# Fitting a minibinder to a DUF3237 domain-containing protein

The surface this binder covers is a patch of largely nonpolar strands, edged by loops and several acidic side chains. It belongs to a DUF3237 domain-containing protein from a Gammaproteobacteria bacterium. Every structure and every effect on binding described here is computed, and none is measured.

Target sequence: MTVELVPLATARITLKEPLILEGTPMGTRMIFEVSEAEYFGDRLAGKLKGQAAADWLLVGPNNVGTLDIRATLETHDGALIYSAYKGRTDLSIAGSPIYVAPLYETGDERYLWLSKIQCVAKGIVEDNILNYEIYELK

Starting binder, 91 residues: DDDDDDEELFEKLANDPNYNSPESRKIIRKMMRYFRYFKRALRKAAESSDDDAASSEAKSIANIFYTMLMGSARKHGMEDVFERLMERYFQ

Modelled complex:
Amino acid sequence: MTVELVPLATARITLKEPLILEGTPMGTRMIFEVSEAEYFGDRLAGKLKGQAAADWLLVGPNNVGTLDIRATLETHDGALIYSAYKGRTDLSIAGSPIYVAPLYETGDERYLWLSKIQCVAKGIVEDNILNYEIYELK
Amino acid sequence: DDDDDDEELFEKLANDPNYNSPESRKIIRKMMRYFRYFKRALRKAAESSDDDAASSEAKSIANIFYTMLMGSARKHGMEDVFERLMERYFQ
Repeated sequence: MTVELVPLATARITLKEPLILEGTPMGTRMIFEVSEAEYFGDRLAGKLKGQAAADWLLVGPNNVGTLDIRATLETHDGALIYSAYKGRTDLSIAGSPIYVAPLYETGDERYLWLSKIQCVAKGIVEDNILNYEIYELK
Repeated sequence: DDDDDDEELFEKLANDPNYNSPESRKIIRKMMRYFRYFKRALRKAAESSDDDAASSEAKSIANIFYTMLMGSARKHGMEDVFERLMERYFQ
């Protein structure tokens, strides 16, 4: 049995300057609000909907960054899809990739299949833009 | 105090003939904000040299802003602004 990564979409995420909370009981929390997001793909295309979108990044011990993301997108044909997920990045290396495991939730019949799959994505931040390549895990 | 010094540095960079458009000024202001966070994080890492966990956390934060700063410089063809900022920090 093998695992296959099937392309789903690419995404361009525009981040605001972070809120930085040092010395919390969890460590340093950095909150990157999302001002814009676009998704490009044959099976999933759309834009950020609403203002409740951010990454609540935790800067942890041993240079481990843990991403904690929530956002809602509206597809090009009007469906609302909620996403909430976590990820990792190696903060000992500047420019290190971000790895996340997106989950998608919707009640729209056209996209119910999306709630039944597991995705993975690799992201790179350049400037304040995060670019993801998103794959369906099969 | 740091705000006054930053504004003076901003004007020096933004009055460079290579970067004197409204768009360039906006980009330079953003880069200087990343640079300020980077400097604060490195200072905290140095002040925490006796505490490995605190030093490591501060260096992680510095790496985040270094990435954003260098990424902005590369995206906008402003690598020499990046070099000027680094020279100022290390002098």

The binder meets the target with two helices. Helix 2 reaches the target's Glu17, Ile20, Glu22 and Asp127. Helix 3 lies across the target's Thr28, Met30, Phe32 and Val59 and touches the loops carrying Asn63, Leu91 and Asp127. Each variant is built on and compared with the baseline, the best design so far, which is initially the starting binder.

## 1. Ser56Gln

Following Ser56Gln, predicted binding to the target is essentially unaltered. On helix 3, the binder's Ser56 hydrogen-bonds to the target's Asn63 through both backbone and side chain. Glutamine keeps only the backbone bond, which suggests that the side-chain bond adds little. The baseline stays.

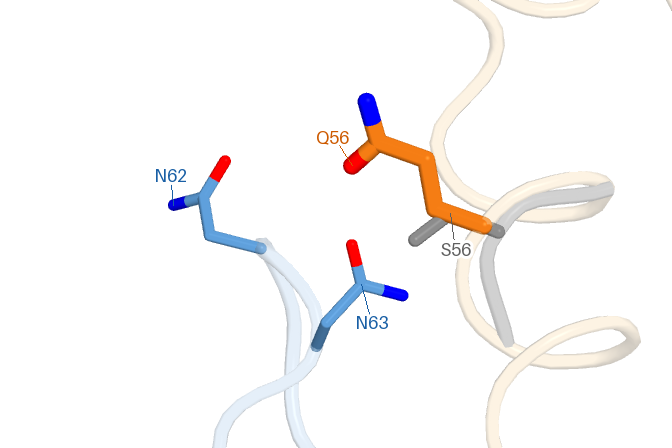
Ser56Gln beside the target's Asn62 and Asn63, with the old side chain gray, the new one orange and target residues blue. Each close-up shows one of several predicted models, with close polar atoms joined by dashes; the text follows the consensus of the predictions, so the two can differ.

## 2. Ile61Glu

For Ile61Glu, predicted binding is lower. The binder's Ile61, on helix 3, rests against the target's Thr28 and Val59. Glutamate touches the target's Met30 instead and comes close to its Glu22, while the binder's Phe65 loses contact with the target's Pro18. The likely cost is a charge placed on a greasy surface, next to another negative charge. The edit is dropped.

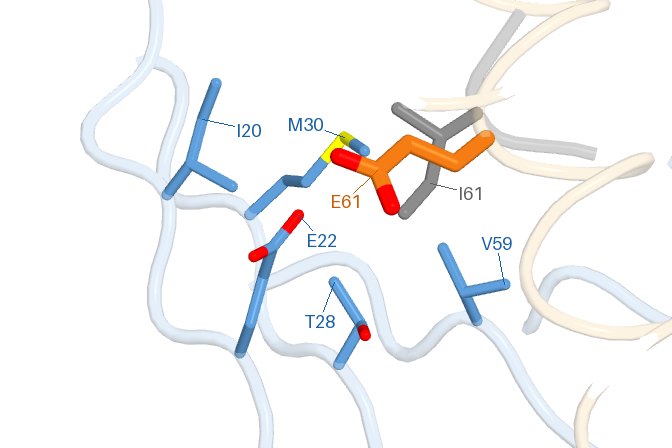
Ile61Glu among the target's Ile20, Glu22, Thr28, Met30 and Val59.

## 3. Asn63Arg + Tyr66Lys + Ser72Gly

As for Asn63Arg + Tyr66Lys + Ser72Gly, the binder is expected to bind worse. All three sit on helix 3. Arg63 keeps asparagine's hydrogen bond to the target's Leu91 backbone and adds bonds to the target's Asn63 and Ser92, but leaves Ala94. Lys66 touches that alanine, as tyrosine does. Gly72 gives up serine's hydrogen bond to the target's Asp127 and hardly reaches the loop.

Glycine also tends to destabilize helices, though no single edit can be blamed here. Notice that extra hydrogen bonds do not guarantee a better prediction. The baseline stays.

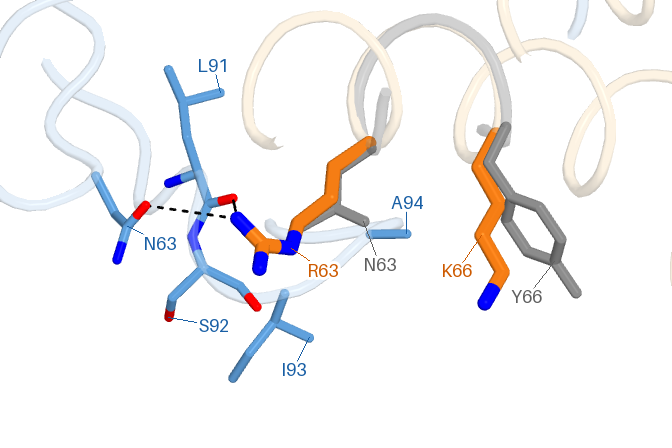
Asn63Arg and Tyr66Lys with the target's Asn63, Leu91, Ser92, Ile93 and Ala94.

## 4. Arg33Tyr + Glu57Thr + Ser72Lys

The way I see it, Arg33Tyr + Glu57Thr + Ser72Lys is a predicted loss for binding. On helix 2, Tyr33 still leans on the target's Glu17 but cannot form arginine's salt bridge. On helix 3, the shorter Thr57 loses glutamate's hydrogen bonds to the target's Thr28.

Lys72 forms a salt bridge to the target's Asp127, but the binder's Lys30 loses its own, so the two lysines may be competing for one partner. The three effects cannot be separated, and none of the edits is kept.

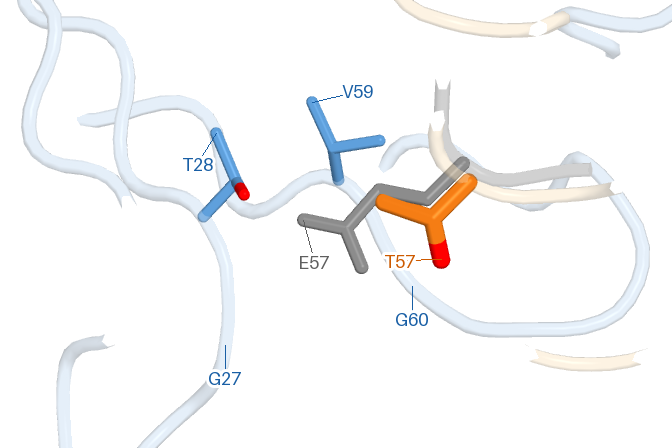
Glu57Thr near the target's Gly27, Thr28, Val59 and Gly60.

## 5. Ile61Met + Ser72Asp + Lys75Val

Let's talk about Ile61Met + Ser72Asp + Lys75Val. It is predicted to hurt binding. Met61 keeps isoleucine's contacts and also reaches the target's Met30. Further along helix 3, Asp72 replaces a hydrogen bond to the target's Asp127 with a like charge, and Val75 removes a salt bridge to the same residue. A more negative surface facing that aspartate is a plausible cause, although the edits are not tested apart. The baseline stays.

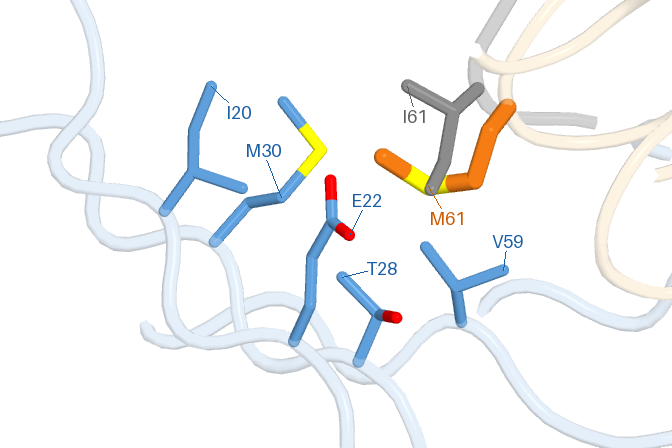
Ile61Met with the target's Ile20, Glu22, Thr28, Met30 and Val59.

## 6. Arg33Lys

Following Arg33Lys, computed binding is much the same. Lysine preserves the salt bridge to the target's Glu17 but loses arginine's packing against it. That packing appears dispensable, and the baseline keeps Arg33.

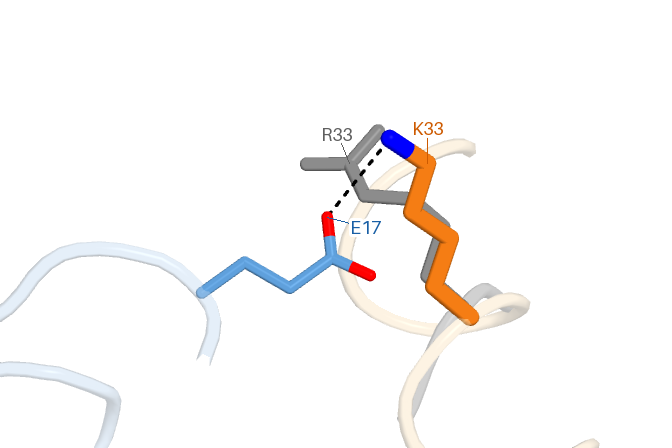
Arg33Lys beside the target's Glu17.

## 7. Ile61Val

For Ile61Val, predicted binding is steady. Valine, one carbon smaller, touches the target's Met30 in place of Thr28 and Val59, and the binder's Glu57 loses its hydrogen bond to the Thr28 backbone. Set beside Ile61Glu, this suggests that staying nonpolar matters more here than the exact contacts. The baseline is unchanged.

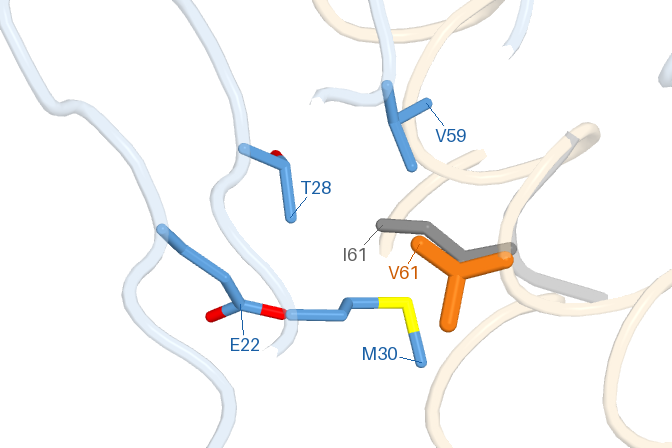
Ile61Val with the target's Glu22, Thr28, Met30 and Val59.

## 8. Met68Asn

As for Met68Asn, the binder is expected to bind about as well as before. Met68, on helix 3, lies against the target's Phe32. Asparagine trades this for a hydrogen bond to the target's Asn128, and the binder's Tyr34 gains contact with the target's Glu17. The position seems able to use either a nonpolar or a polar partner. The edit is not carried forward.

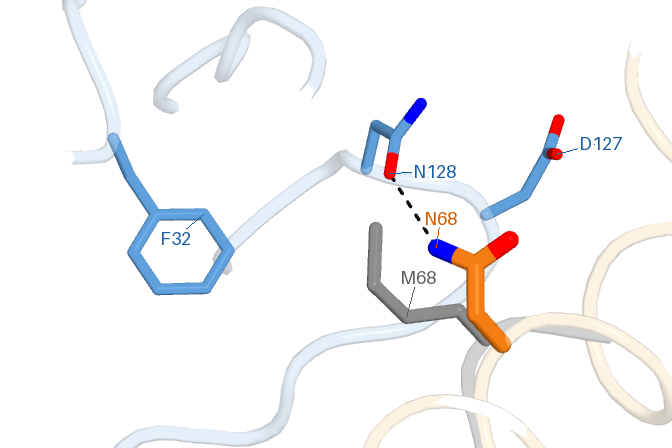
Met68Asn with the target's Phe32, Asp127 and Asn128.

## 9. Ile61Val + Tyr66Leu + Ser72Ala

The way I see it, Ile61Val + Tyr66Leu + Ser72Ala is a predicted gain for binding. Val61 again moves to the target's Met30, and Leu66 retains tyrosine's contact with the target's Ala94. Ala72 sits against the target's Asp127 without serine's hydrogen bond, while the binder's Tyr34 now donates one to that aspartate. The binder's Tyr37 and Lys44 gain packing against the target's Glu17 and Glu22, respectively, though a few contacts disappear, including that of the binder's Met68 with the target's Phe32.

Leucine and alanine both favor helices, and alanine may leave room for Tyr34. Since Ile61Val alone changes little, the gain probably involves the other edits, but neither can be singled out. This variant becomes the baseline.

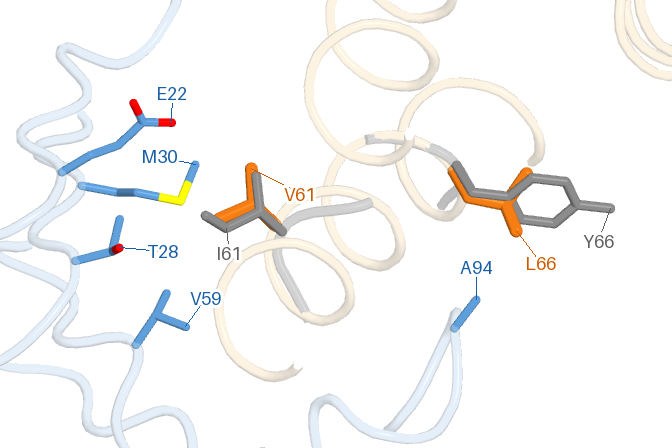
Ile61Val and Tyr66Leu with the target's Glu22, Thr28, Met30, Val59 and Ala94.

## 10. Ala72Glu

Let's talk about Ala72Glu. It is predicted to hurt binding badly. Alanine fits against the target's Asp127, whereas glutamate only grazes it. The binder's Lys30 and Tyr34 lose their salt bridge and hydrogen bond to Asp127, and its Tyr37 loses a hydrogen bond to the target's Glu17. A larger, negative side chain probably unsettles the whole arrangement around the aspartate. The baseline keeps Ala72.

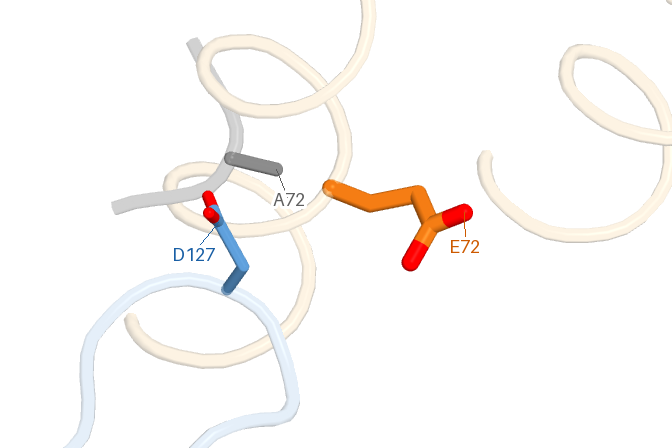
Ala72Glu beside the target's Asp127.

## 11. Lys30Arg

Following Lys30Arg, predicted binding is enhanced. Arginine keeps the salt bridge from helix 2 to the target's Asp127, though not lysine's packing against it. The binder's Tyr34 gains a hydrogen bond to the target's Asn128 backbone, and its Arg33 and Val61 gain contact with the target's Glu17 and Val59, respectively. The binder's Met68 leaves Asn128.

Arginine's flat guanidinium group pairs well with a carboxylate and may seat the helix better. This variant becomes the baseline.

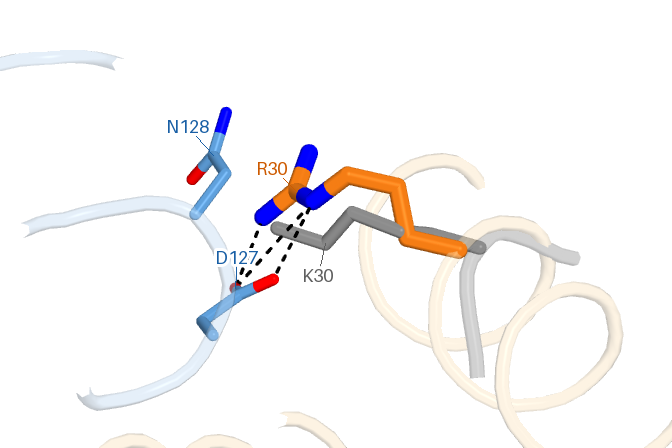
Lys30Arg with the target's Asp127 and Asn128.

## 12. Ile28Val

For Ile28Val, computed binding holds level. Neither side chain at this helix 2 position makes lasting contact with the target, so little change is unsurprising. The baseline stays.

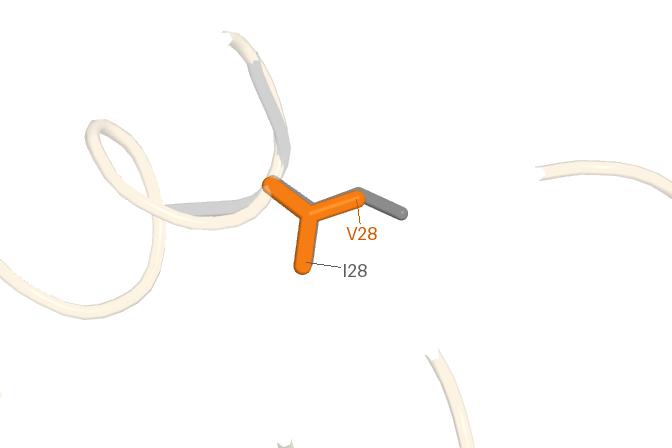
Ile28Val, with no target residue near enough to be drawn.

## 13. Arg33Val

As for Arg33Val, the binder is predicted to bind about equally well. Valine still touches the target's Glu17, but the salt bridge is gone. That bridge evidently contributes little in this baseline, perhaps because water competes for both charges. Arg33 remains.

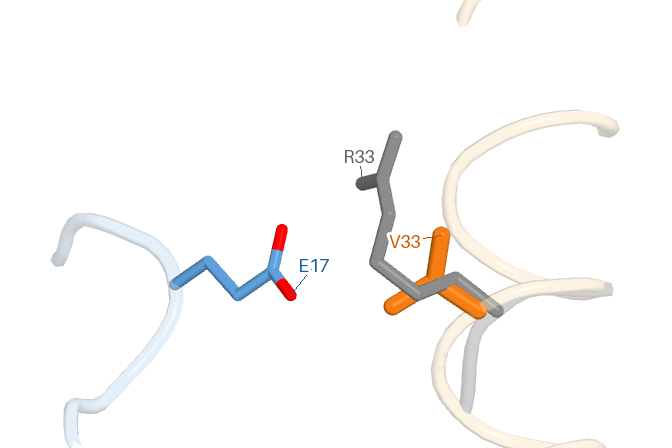
Arg33Val beside the target's Glu17.

## 14. Ser56Ala

The way I see it, Ser56Ala is a non-event for predicted binding. Like glutamine earlier, alanine keeps only the backbone hydrogen bond to the target's Asn63. Both results suggest that the serine hydroxyl is optional. The baseline stays.

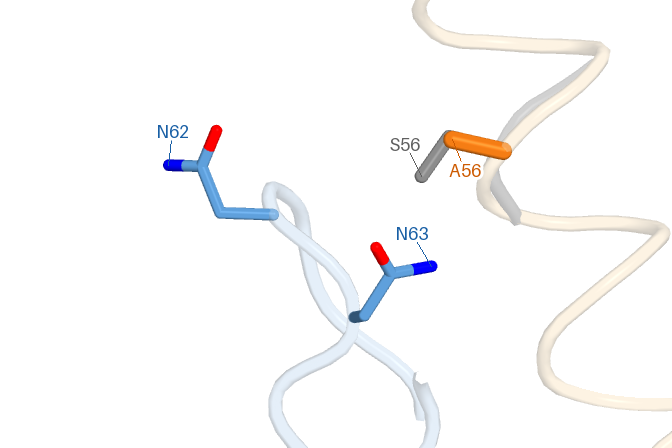
Ser56Ala near the target's Asn62 and Asn63.

## 15. Tyr37Trp

Let's talk about Tyr37Trp. It makes little difference to predicted binding. On helix 2, Tyr37 touches the target's Ile20 and Glu17 and hydrogen-bonds to the latter. Tryptophan keeps only the Ile20 contact, so an aromatic ring against that nonpolar residue may be enough. The edit is not kept.

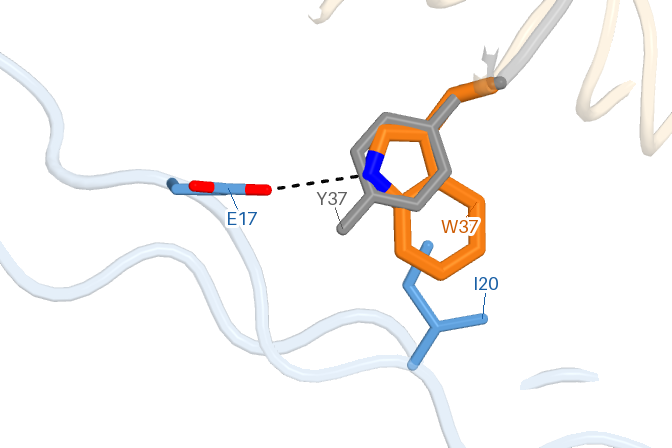
Tyr37Trp with the target's Glu17 and Ile20.

## 16. Glu57His

Following Glu57His, predicted binding is about unchanged. In this baseline, Glu57 simply rests on the target's Gly27. Histidine adds contact with the target's Val59 and a hydrogen bond to its Thr28, while the binder's Lys44 loses packing against the target's Glu22. The contacts do not clearly explain why the additions bring no gain. The baseline stays.

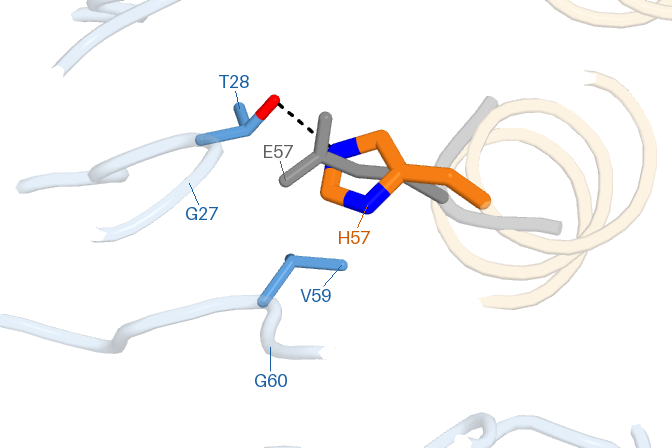
Glu57His with the target's Gly27, Thr28, Val59 and Gly60.

## What this target wants

The best design is variant 11, carrying Lys30Arg + Ile61Val + Tyr66Leu + Ser72Ala. Its modelled interface is confident, and it is predicted to bind far better than the starting binder.

Final sequence: DDDDDDEELFEKLANDPNYNSPESRKIIRRMMRYFRYFKRALRKAAESSDDDAASSEAKSVANIFLTMLMGAARKHGMEDVFERLMERYFQ

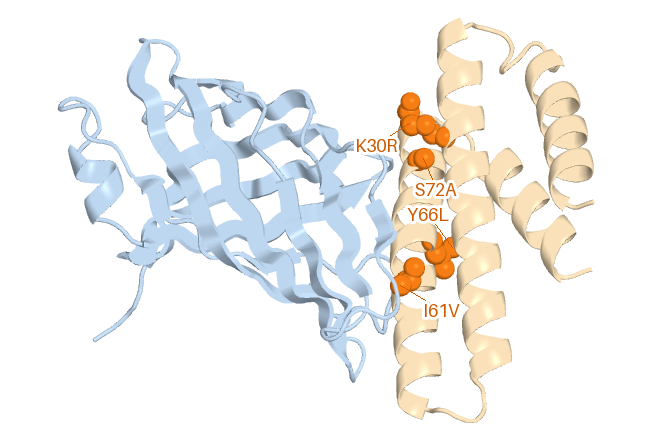
The final complex, with the target pale blue, the binder pale orange and side chains that differ from the start as orange spheres.

The predictions favor a nonpolar center on helix 3. The binder's Val61, Ile64 and Phe65 cover the target's Met30 and the surrounding Pro18, Ile20, Val59 and Leu91, with the binder's Leu66 on the target's Ala94. Position 61 accepts valine or isoleucine. The binder's Ser60 hydrogen-bonds to the target's Asn63, and its Asn63 and Thr67 to the target's backbone. Positions 60, 64, 65 and 67 are never varied, so their importance is inferred from contacts alone.

Around the target's Asp127, the predictions favor arginine at binder position 30, hydrogen-bond donors such as Tyr34 and His76, and a small alanine at 72. Binder positions 33, 37, 56, 57 and 68 tolerate the single edits tried. Above all, the predictions argue against acidic side chains at 61, near the target's Glu22, and at 72, beside its Asp127.